Antibody Fv designs against a LytTR family domain from Agathobacter

Target, from a LytTR family DNA-binding domain-containing protein of Agathobacter sp.: MPYNDIMYIEKNGHDVILHTTSNVFVERISLNEISKRLPVFFIRAHKSYIVNINKVLSLRINELFLPNNVTIPVSRSYLTNIKKKLLEIAR

Starting Fv: VH: EVQLVESGGGLVQPGGSLRLSCAASGFTFSDYNMNWVRQAPGKGLEWVGFIINKAQFETTEYSTSVKGRFTISRDNSKNTLYLQMNSLRAEDTAVYYCARENEDGAFDFWGQGTLVTVSS VL: DIQMTQSPSSLSASVGDRVTITCRASSSVSDVHWYQQKPGKAPKLLIYDKSKLQSGVPSRFSGSGSGTDYTLTISSLQPEDFATYYCQQTYSVVVTFGQGTKLEIK

Predicted complex (target, then binder):
């Protein structure tokens, strides 16, 4: 599966849910472990979420807006890095 | 066991400088966000600032009361957190605590604190 | 900055009483935690992420709330619960604590 088709990855107990634009996939792995396998455009946004920064439509306060009316919360640990990455993409 | 030990407190005149250290043990220091919290005598808790873990580039943020005067840094090879305090004022007199941040943002382990007194 | 306002500022209660301390945020927050501090000691985490009990904390302590309104409850007060209690939000980049609630045992 092409990595760029994944919009975001969500923690679900001992599994992660990979959300693509059309389907969802489930893998028995932690967010920390799958993070090691992901391309650099996947950025941690929250203890429960990794986001494909190329799919982000906007950032409002502490929420990322993605296609299909998806919103992803951003923890304060990650907010500065998310803002930096969004600025880099906009250039 | 997780341990945090602050040091470097003492008496300093207004306008002076002081550097606090926090020695960490019992956990992988570089994986954790670290915070400084102070408490003036007889008063409540006041957050001073934090430094993020290594993986998130050790970015710092500060309360407005200390921004521009205080600098937080860390040396992951020595498992040590630092607070450089410049242009000290009487209102900076407090016990200074270092604290480890858990995955939910709570401060789950604290040192016993080091007293800083800013007085003529 | 998000202000955290605790109520009451102090209270006296008897052993065995049910004690409730509230914390109100100036805007909606989701990351609220509670600490106990005894005189001369560092704060100790009791409740994190609204309602999760920290390891080693007695089950008589519980937390609840959402949005702007949060509550710490001690179901049956014990003599060792004499302390000052603080709520905290870590939702925003700038962390803030409530002003504290001093609990005295009659």
């Amino acid at each position: 599966m092409p990595y760029n088709d994944i919009m975001y990855i969500e923690k679900n107990g001992h599994d992660v849910i990979l959300h693509t634009t059309s389907n969802v996939f489930v893998e028995r792995i932690s967010l920390n472990e799958i993070s090691k396998r992901l391309p650099v455009f996947f950025i941690r946004a929250h203890k429960s979420y990794i986001v494909n920064i190329n799919k982000v439509l906007s950032l409002r306060i502490n929420e990322l807006f993605l296609p299909n009316n998806v919103t992803i919360p951003v923890s304060r640990s990650y907010l500065t890095n998310i803002k930096k990455k969004l600025l880099e993409i906009a250039r | 066991e997780v341990q945090l030990v602050e040091s470097g407190g003492g008496l300093v005149q207004p306008g002076g400088s002081l550097r606090l250290s926090c020695a960490a043990s019992g956990f992988t220091f570089s994986d954790y966000n670290m915070n400084w919290v102070r408490q003036a005598p007889g008063k409540g808790l006041e957050w001073v600032g934090f430094i993020i873990n290594k993986a998130q580039f050790e970015t710092t943020e500060y309360s407005t009361s200390v921004k521009g005067r205080f600098t937080i840094s860390r040396d992951n090879s020595k498992n040590t957190l630092y607070l450089q305090m410049n242009s000290l004022r009487a209102e900076d007199t407090a016990v200074y605590y270092c604290a480890r941040e858990n995955e939910d943002g709570a401060f789950d382990f604290w040192g016993q604190g080091t007293l800083v007194t800013v007085s003529s | 900055d998000i202000q955290m306002t605790q109520s009451p500022s102090s209270l006296s209660a008897s052993v065995g009483d049910r004690v409730t301390i509230t914390c109100r945020a100036s805007s909606s927050v989701s990351d609220v935690h509670w600490y106990q501090q005894k005189p001369g000691k560092a704060p100790k985490l009791l409740i994190y992420d609204k309602s999760k009990l920290q390891s080693g904390v007695p089950s008589r302590f519980s937390g609840s709330g959402s949005g702007t309104d949060y509550t710490l409850t001690i179901s049956s007060l014990q003599p060792e619960d004499f302390a000052t209690y603080y709520c905290q939000q870590t939702y925003s980049v700038v962390v803030t604590f409530g002003q504290g609630t001093k609990l005295e045992i009659k």

The site centres on the target loop holding Arg76, Ser77 and Tyr78 and the adjoining helix with Thr80 and Asn81, with Lys47 and Asn62 in other loops. Binder residues are marked HC (heavy chain) or LC (light chain) and numbered sequentially along each chain; unmarked residues are the target's. Every structure and effect on binding here is computed, and none is measured. Each design is compared with the parent sequence, the best found up to that point.

Design 1. HC Ile52 to Leu changes a CDR-H2 residue that packs against Ser77. Carrying this mutation, the Fv is predicted to be a weaker binder than the parent sequence, which stays. The variant cannot be placed reliably on the target. Leucine is the same size as isoleucine but branches farther from the backbone, so shape may matter here.

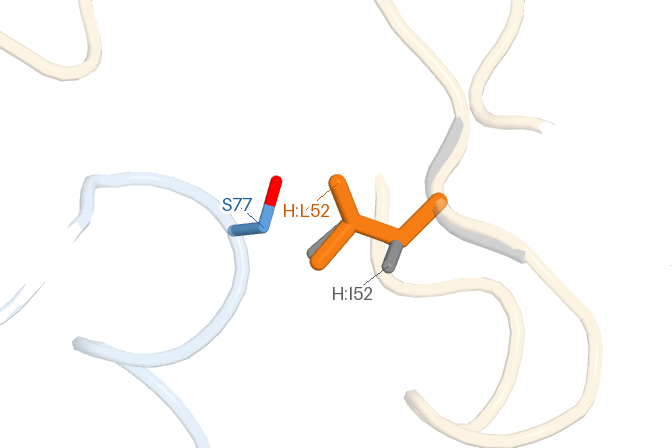
HC Ile52 to Leu beside Ser77, with the old side chain gray, the new one orange and the target blue. Here and below, any dashes link polar atoms that lie close in one sampled model; the text goes by what most predictions agree on, which may be fewer bonds.

Design 2. HC Phe57 to Trp enlarges the CDR-H2 ring resting on Asn81. The binder bearing it is predicted to engage the target more tightly, and becomes the parent sequence. The indole keeps Asn81 and also reaches Val40, Ile43 and Lys85. HC Phe50 now meets Ser77, while HC Gln56 touches Arg44 and hydrogen-bonds to Asn81 through its backbone. The broader ring probably helps by covering more nonpolar surface.

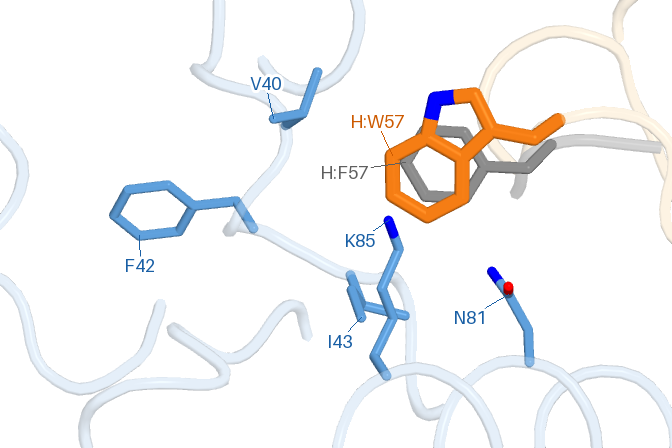
HC Phe57 to Trp with Val40, Phe42, Ile43, Asn81 and Lys85.

Design 3. HC Asp31 to Arg, in CDR-H1, comes with HC Glu101 to Ser, in CDR-H3. The aspartate forms a salt bridge with Lys36; the glutamate forms one with Arg76 and hydrogen-bonds to Ser77. Binding is expected to fall sharply, and both mutations are dropped. No dependable pose emerges. Removing acids that face basic residues, and putting a positive charge near Lys36, is a plausible cause, though the two effects cannot be separated.

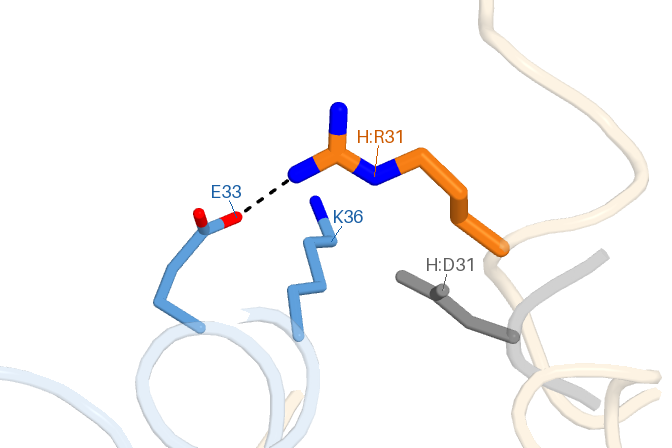
HC Asp31 to Arg near Glu33 and Lys36.

Design 4. LC Tyr91 to Ala removes a CDR-L3 ring that lies against Asn62. This does essentially nothing to predicted binding, and the parent sequence stays. The alanine only grazes Asn62 and Arg76. HC Ile52 gains Asn81, while the hydrogen bond from HC Asn33 to Ser77 and the packing of HC Glu103 on Lys47 disappear. The ring appears to contribute little.

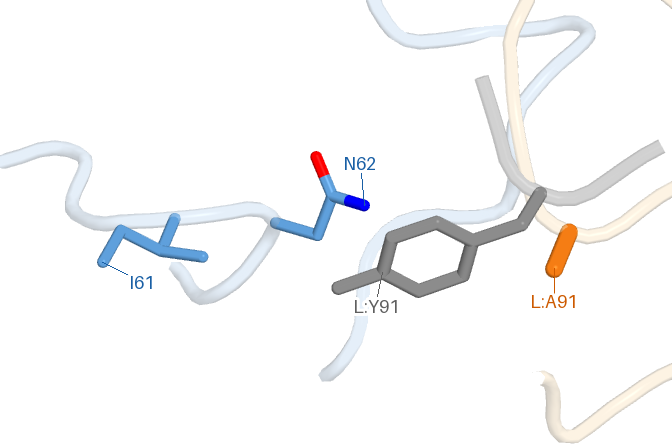
LC Tyr91 to Ala beside Ile61 and Asn62.

Design 5. HC Asn35 to Lys is paired with LC Val93 to Glu. The CDR-H1 asparagine lies at the fringe of Arg76; the CDR-L3 valine packs on Leu79 and hydrogen-bonds to Arg76 through its backbone. With both, the Fv is predicted to be a much weaker binder, and neither is kept. Its position on the target is unresolved. The lysine could repel Arg76, or the glutamate could sit poorly against nonpolar Leu79.

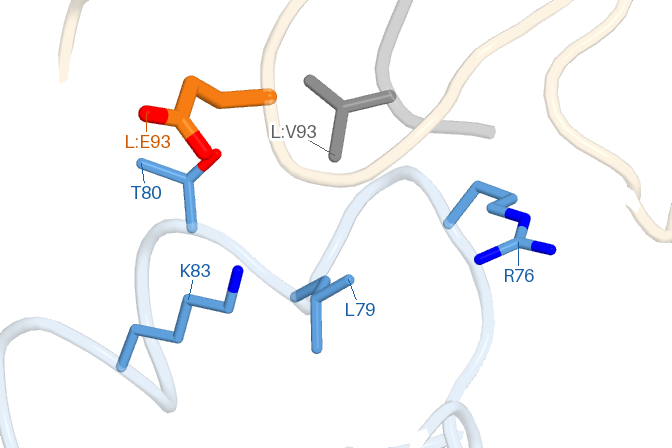
LC Val93 to Glu with Arg76, Leu79, Thr80 and Lys83.

Design 6. HC Asn35 to Leu alters the same marginal neighbour of Arg76, this time alone. The binder is modelled as engaging the target about as tightly as the parent sequence, which is retained. Leucine also just brushes Arg76. HC Asn33 loses its hydrogen bond to Ser77, LC Val93 its hydrogen bond to Arg76, and HC Trp57 its packing on Asn81, with no evident cost. The position seems to tolerate an uncharged side chain of similar size.

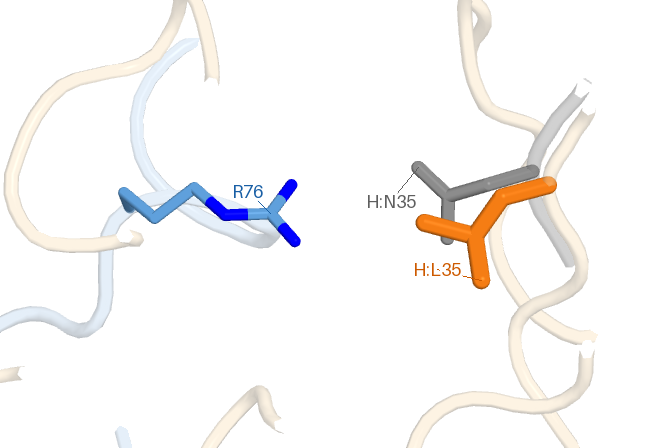
HC Asn35 to Leu next to Arg76.

Design 7. HC Ala55 to Gln and HC Thr59 to Ser both lie in CDR-H2. The alanine skims Ser35, and the threonine makes light contact with Thr80, Asn81 and Lys84. Binding is expected to decrease greatly, so the pair is discarded. There is no reliable pose, and such faint contacts do not explain so large a loss.

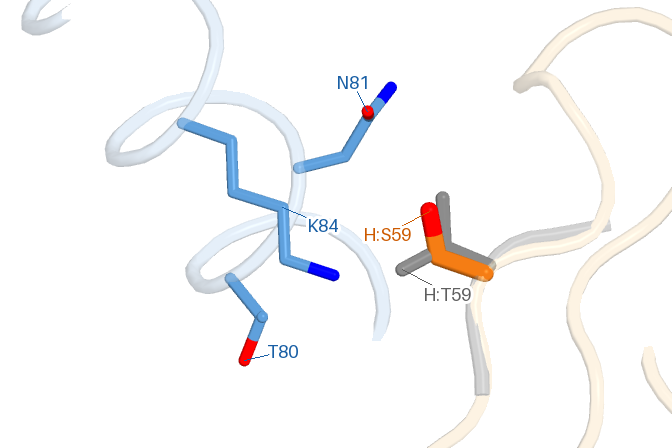
HC Thr59 to Ser facing Thr80, Asn81 and Lys84.

Design 8. HC Ala55 to Ser, again near Ser35, accompanies HC Asp104 to Trp, which replaces the CDR-H3 salt-bridge partner of Lys47. Together they strongly reduce predicted binding and are not carried forward. The model finds no convincing arrangement of the complex. Trading a charge pair for a bulky ring is a likely cause, but position 55 also changed in design 7 and may share responsibility.

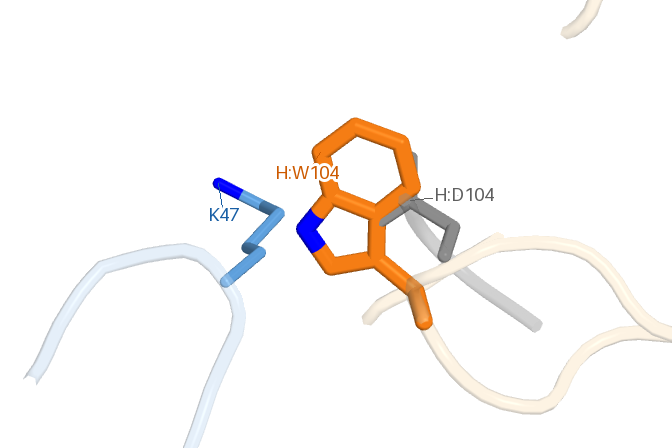
HC Asp104 to Trp beside Lys47.

Design 9. LC Thr90 to Ser and LC Tyr91 to Arg are adjacent in CDR-L3, where the threonine grazes Arg76 and the tyrosine rests on Asn62. Carrying both, the Fv is predicted to be a stronger binder, and it becomes the parent sequence. The serine packs against Arg76, while the new arginine only skirts Ile61, Asn62 and Arg76; HC Asn33 loses its hydrogen bond to Ser77. Losing a methyl group may let the loop settle closer to Arg76, but neither mutation is tested alone.

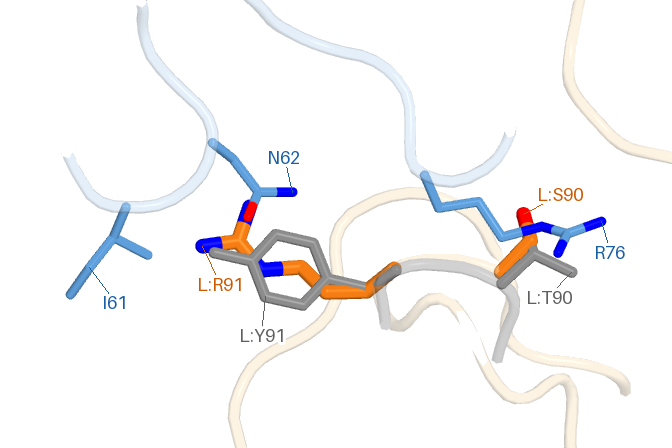
LC Thr90 to Ser and LC Tyr91 to Arg with Ile61, Asn62 and Arg76.

Design 10. HC Gly105 to Asp adds a side chain at a CDR-H3 position with no consistent target contact. The binder bearing it is predicted to engage the target less tightly, and the glycine stays. The aspartate packs on Arg76 and hydrogen-bonds to Ser77, but HC Glu103 loses a salt bridge with Lys11. In this pose, fitting the new side chain may cost the loop more than it gains.

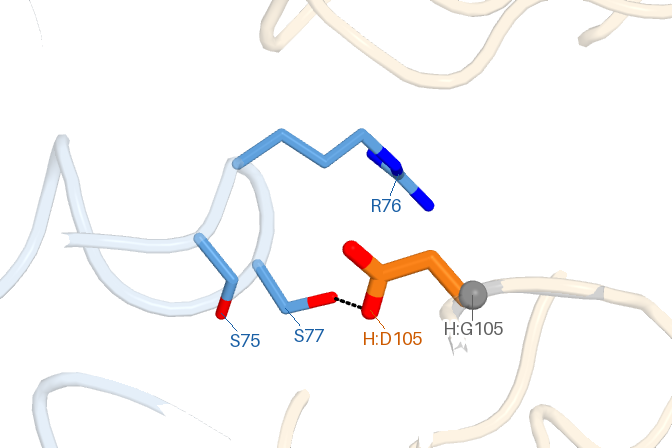
HC Gly105 to Asp with Ser75, Arg76 and Ser77.

Design 11. HC Trp57 to Met replaces the ring lying on Val40, Ile43 and Lys85. Binding is expected to drop steeply, so tryptophan is retained. The variant has no trustworthy pose. Methionine is nonpolar but narrow and flexible, which suggests that this surface needs a broad, flat side chain.

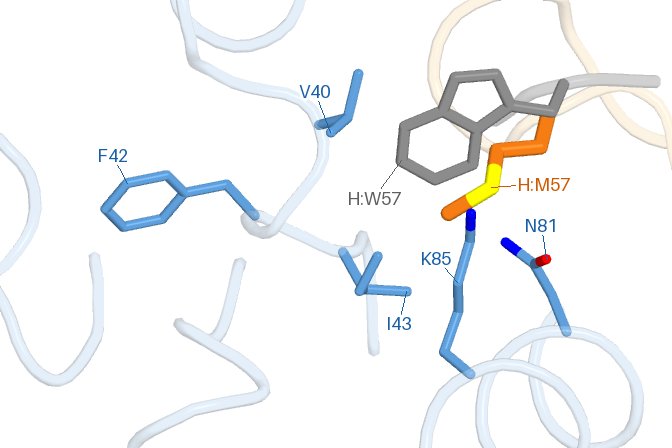
HC Trp57 to Met with Val40, Phe42, Ile43, Asn81 and Lys85.

Design 12. HC Asn33 to Ile is combined with HC Glu103 to Leu. The CDR-H1 asparagine lightly touches Ser77 and Tyr78; the CDR-H3 glutamate pairs with Lys11 and packs against Lys47. The predicted effect is a large reduction in binding, and the parent sequence is unchanged. No binding mode is clear. Both mutations put hydrocarbon against polar target groups, and either could account for the loss.

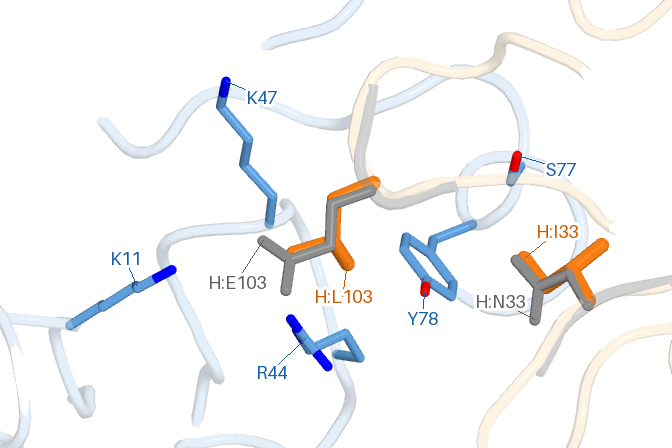
HC Asn33 to Ile and HC Glu103 to Leu with Lys11, Arg44, Lys47, Ser77 and Tyr78.

Design 13. HC Asp31 to Glu lengthens the acid paired with Lys36, and HC Asp104 to Ser removes the acid paired with Lys47. This Fv is predicted to be a far weaker binder and is set aside. Its placement is again uncertain. Position 31 keeps its charge, so the lost Lys47 salt bridge is the likelier cause, consistent with design 8, although neither design isolates it.

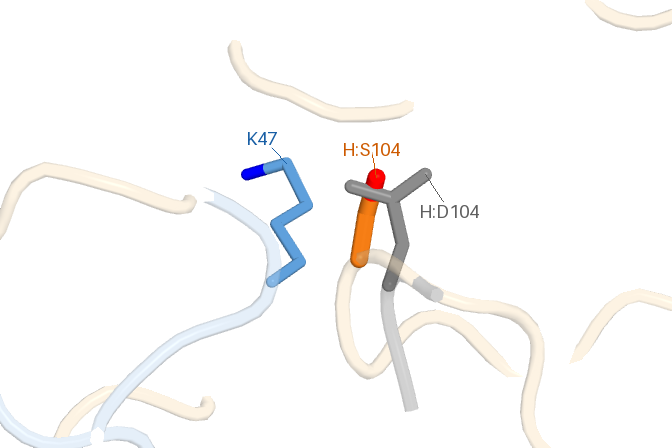
HC Asp104 to Ser beside Lys47.

Design 14. HC Ile52 to Arg puts a long, charged side chain where isoleucine packs on Ser77. The binder is predicted to engage the target far more tightly, and becomes the parent sequence. The arginine hydrogen-bonds to the Arg76 backbone and to Thr80, and the pose shifts. HC Asn33 regains its hydrogen bond to Ser77, the HC Ala55 backbone bonds to Asn81, and HC Gln56 leaves Arg44 for Ser77, which HC Phe50 releases. Arginine probably succeeds by reaching polar groups that neither isoleucine nor leucine can hydrogen-bond with.

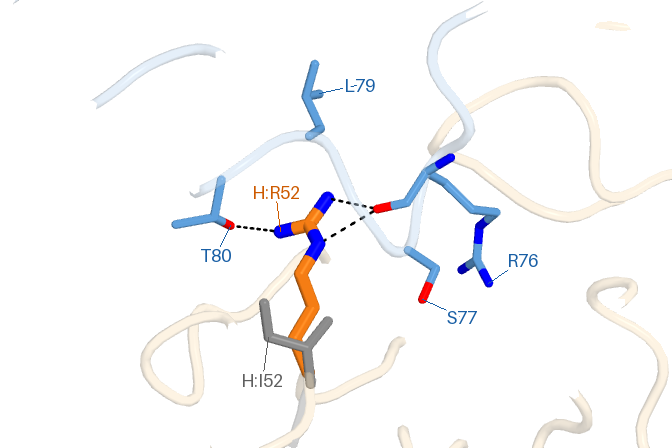
HC Ile52 to Arg with Arg76, Ser77, Leu79 and Thr80.

Design 15. HC Trp57 to Phe and LC Arg91 to Tyr restore two starting residues. In the shifted pose, the tryptophan packs on Thr80 and Lys84 and hydrogen-bonds to Asn81, while the arginine bonds to the backbones of Asn62 and Val74. Binding is expected to decrease, and the parent sequence stands. Phenylalanine still covers the helix but has no hydrogen-bond donor, and tyrosine only brushes Asn62 and Glu63. HC Ala55 loses its bond to Asn81, and HC Gln56 its packing on Thr80 and Asn81. Lost hydrogen bonds at either mutated position could explain the decline.

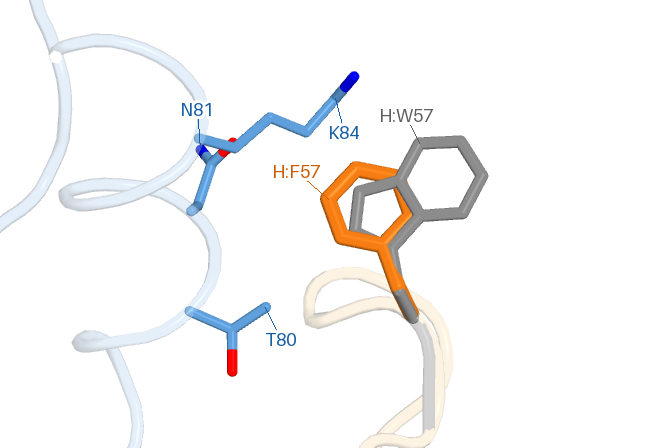
HC Trp57 to Phe against Thr80, Asn81 and Lys84.

Design 16. HC Gly105 to Asp repeats the mutation of design 10 on the current parent sequence, where the glycine still has no lasting contact. It improves predicted binding and is carried forward. The aspartate again packs on Arg76 and hydrogen-bonds to Ser77. This time HC Glu101 gains a hydrogen bond to Ser77, LC Arg91 packs on Asn62, and no contact is lost. The pose that came with HC Arg52 apparently accommodates the aspartate without the earlier trade-off.

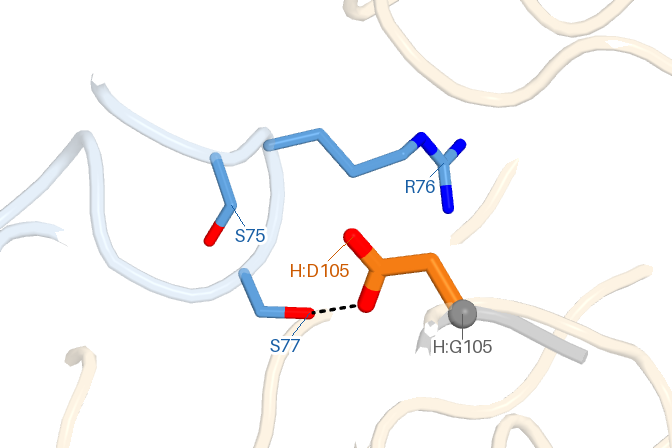
HC Gly105 to Asp beside Ser75, Arg76 and Ser77.

Design 17. LC Asp49 to Gly removes a CDR-L2 salt bridge with Lys47. Carrying it, the Fv is predicted to bind about as well as the parent sequence, and the aspartate stays. The glycine makes no persistent contact. This salt bridge seems dispensable, perhaps because HC Asp104 also pairs with Lys47.

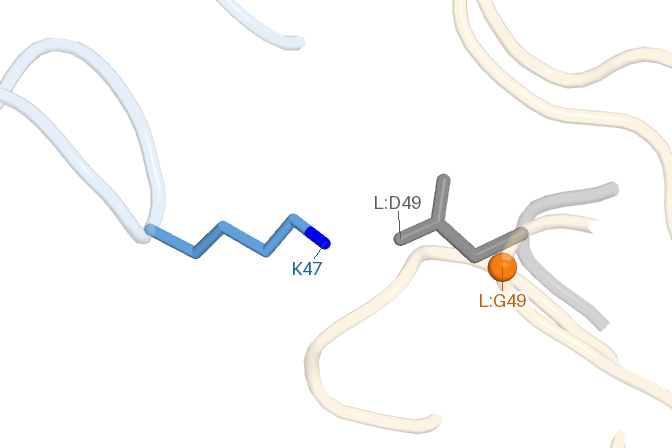
LC Asp49 to Gly near Lys47.

The best overall is design 16, with HC Ile52 to Arg, HC Phe57 to Trp, HC Gly105 to Asp, LC Thr90 to Ser and LC Tyr91 to Arg. Its interface is modelled with confidence, and its predicted binding is far better than that of the starting Fv.

Final sequence: VH: EVQLVESGGGLVQPGGSLRLSCAASGFTFSDYNMNWVRQAPGKGLEWVGFIRNKAQWETTEYSTSVKGRFTISRDNSKNTLYLQMNSLRAEDTAVYYCARENEDDAFDFWGQGTLVTVSS VL: DIQMTQSPSSLSASVGDRVTITCRASSSVSDVHWYQQKPGKAPKLLIYDKSKLQSGVPSRFSGSGSGTDYTLTISSLQPEDFATYYCQQSRSVVVTFGQGTKLEIK

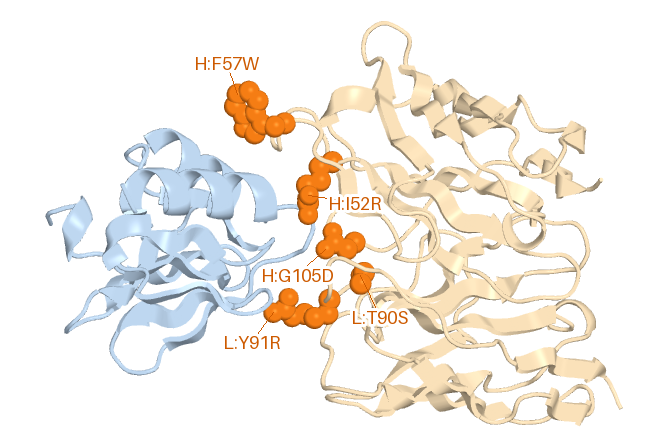
The final complex, with the target pale blue, the binder pale orange and the side chains that differ from the start as orange spheres.

The predictions favor a binder that surrounds Arg76 and Ser77 with polar partners and covers the adjoining helix. At Arg76 this means an acid at HC 101, packing from HC Phe50 and LC Val95, and backbone hydrogen bonds from LC Ser92 and Val93. Ser77 takes hydrogen bonds from HC Asn33, Glu101 and Asp105, the last favored only once HC Arg52 is present.

The clearest preference is for arginine at HC 52, a long donor that reaches the Arg76 backbone and Thr80. HC 57 is best as tryptophan, broad enough to cover the helix and able to bond to Asn81, with HC Gln56 and Thr59 also contacting Thr80. In CDR-L3, serine at LC 90 and arginine at LC 91 are favored as a pair. Lys47 appears to need the acid at HC 104 more than the one at LC 49.

The predictions argue against leucine at HC 52 and methionine at HC 57. On the less direct evidence of paired mutations, they also argue against removing the CDR-H3 acids, changing HC Ala55, or adding positive charge opposite Lys36 or the Arg76 side chain.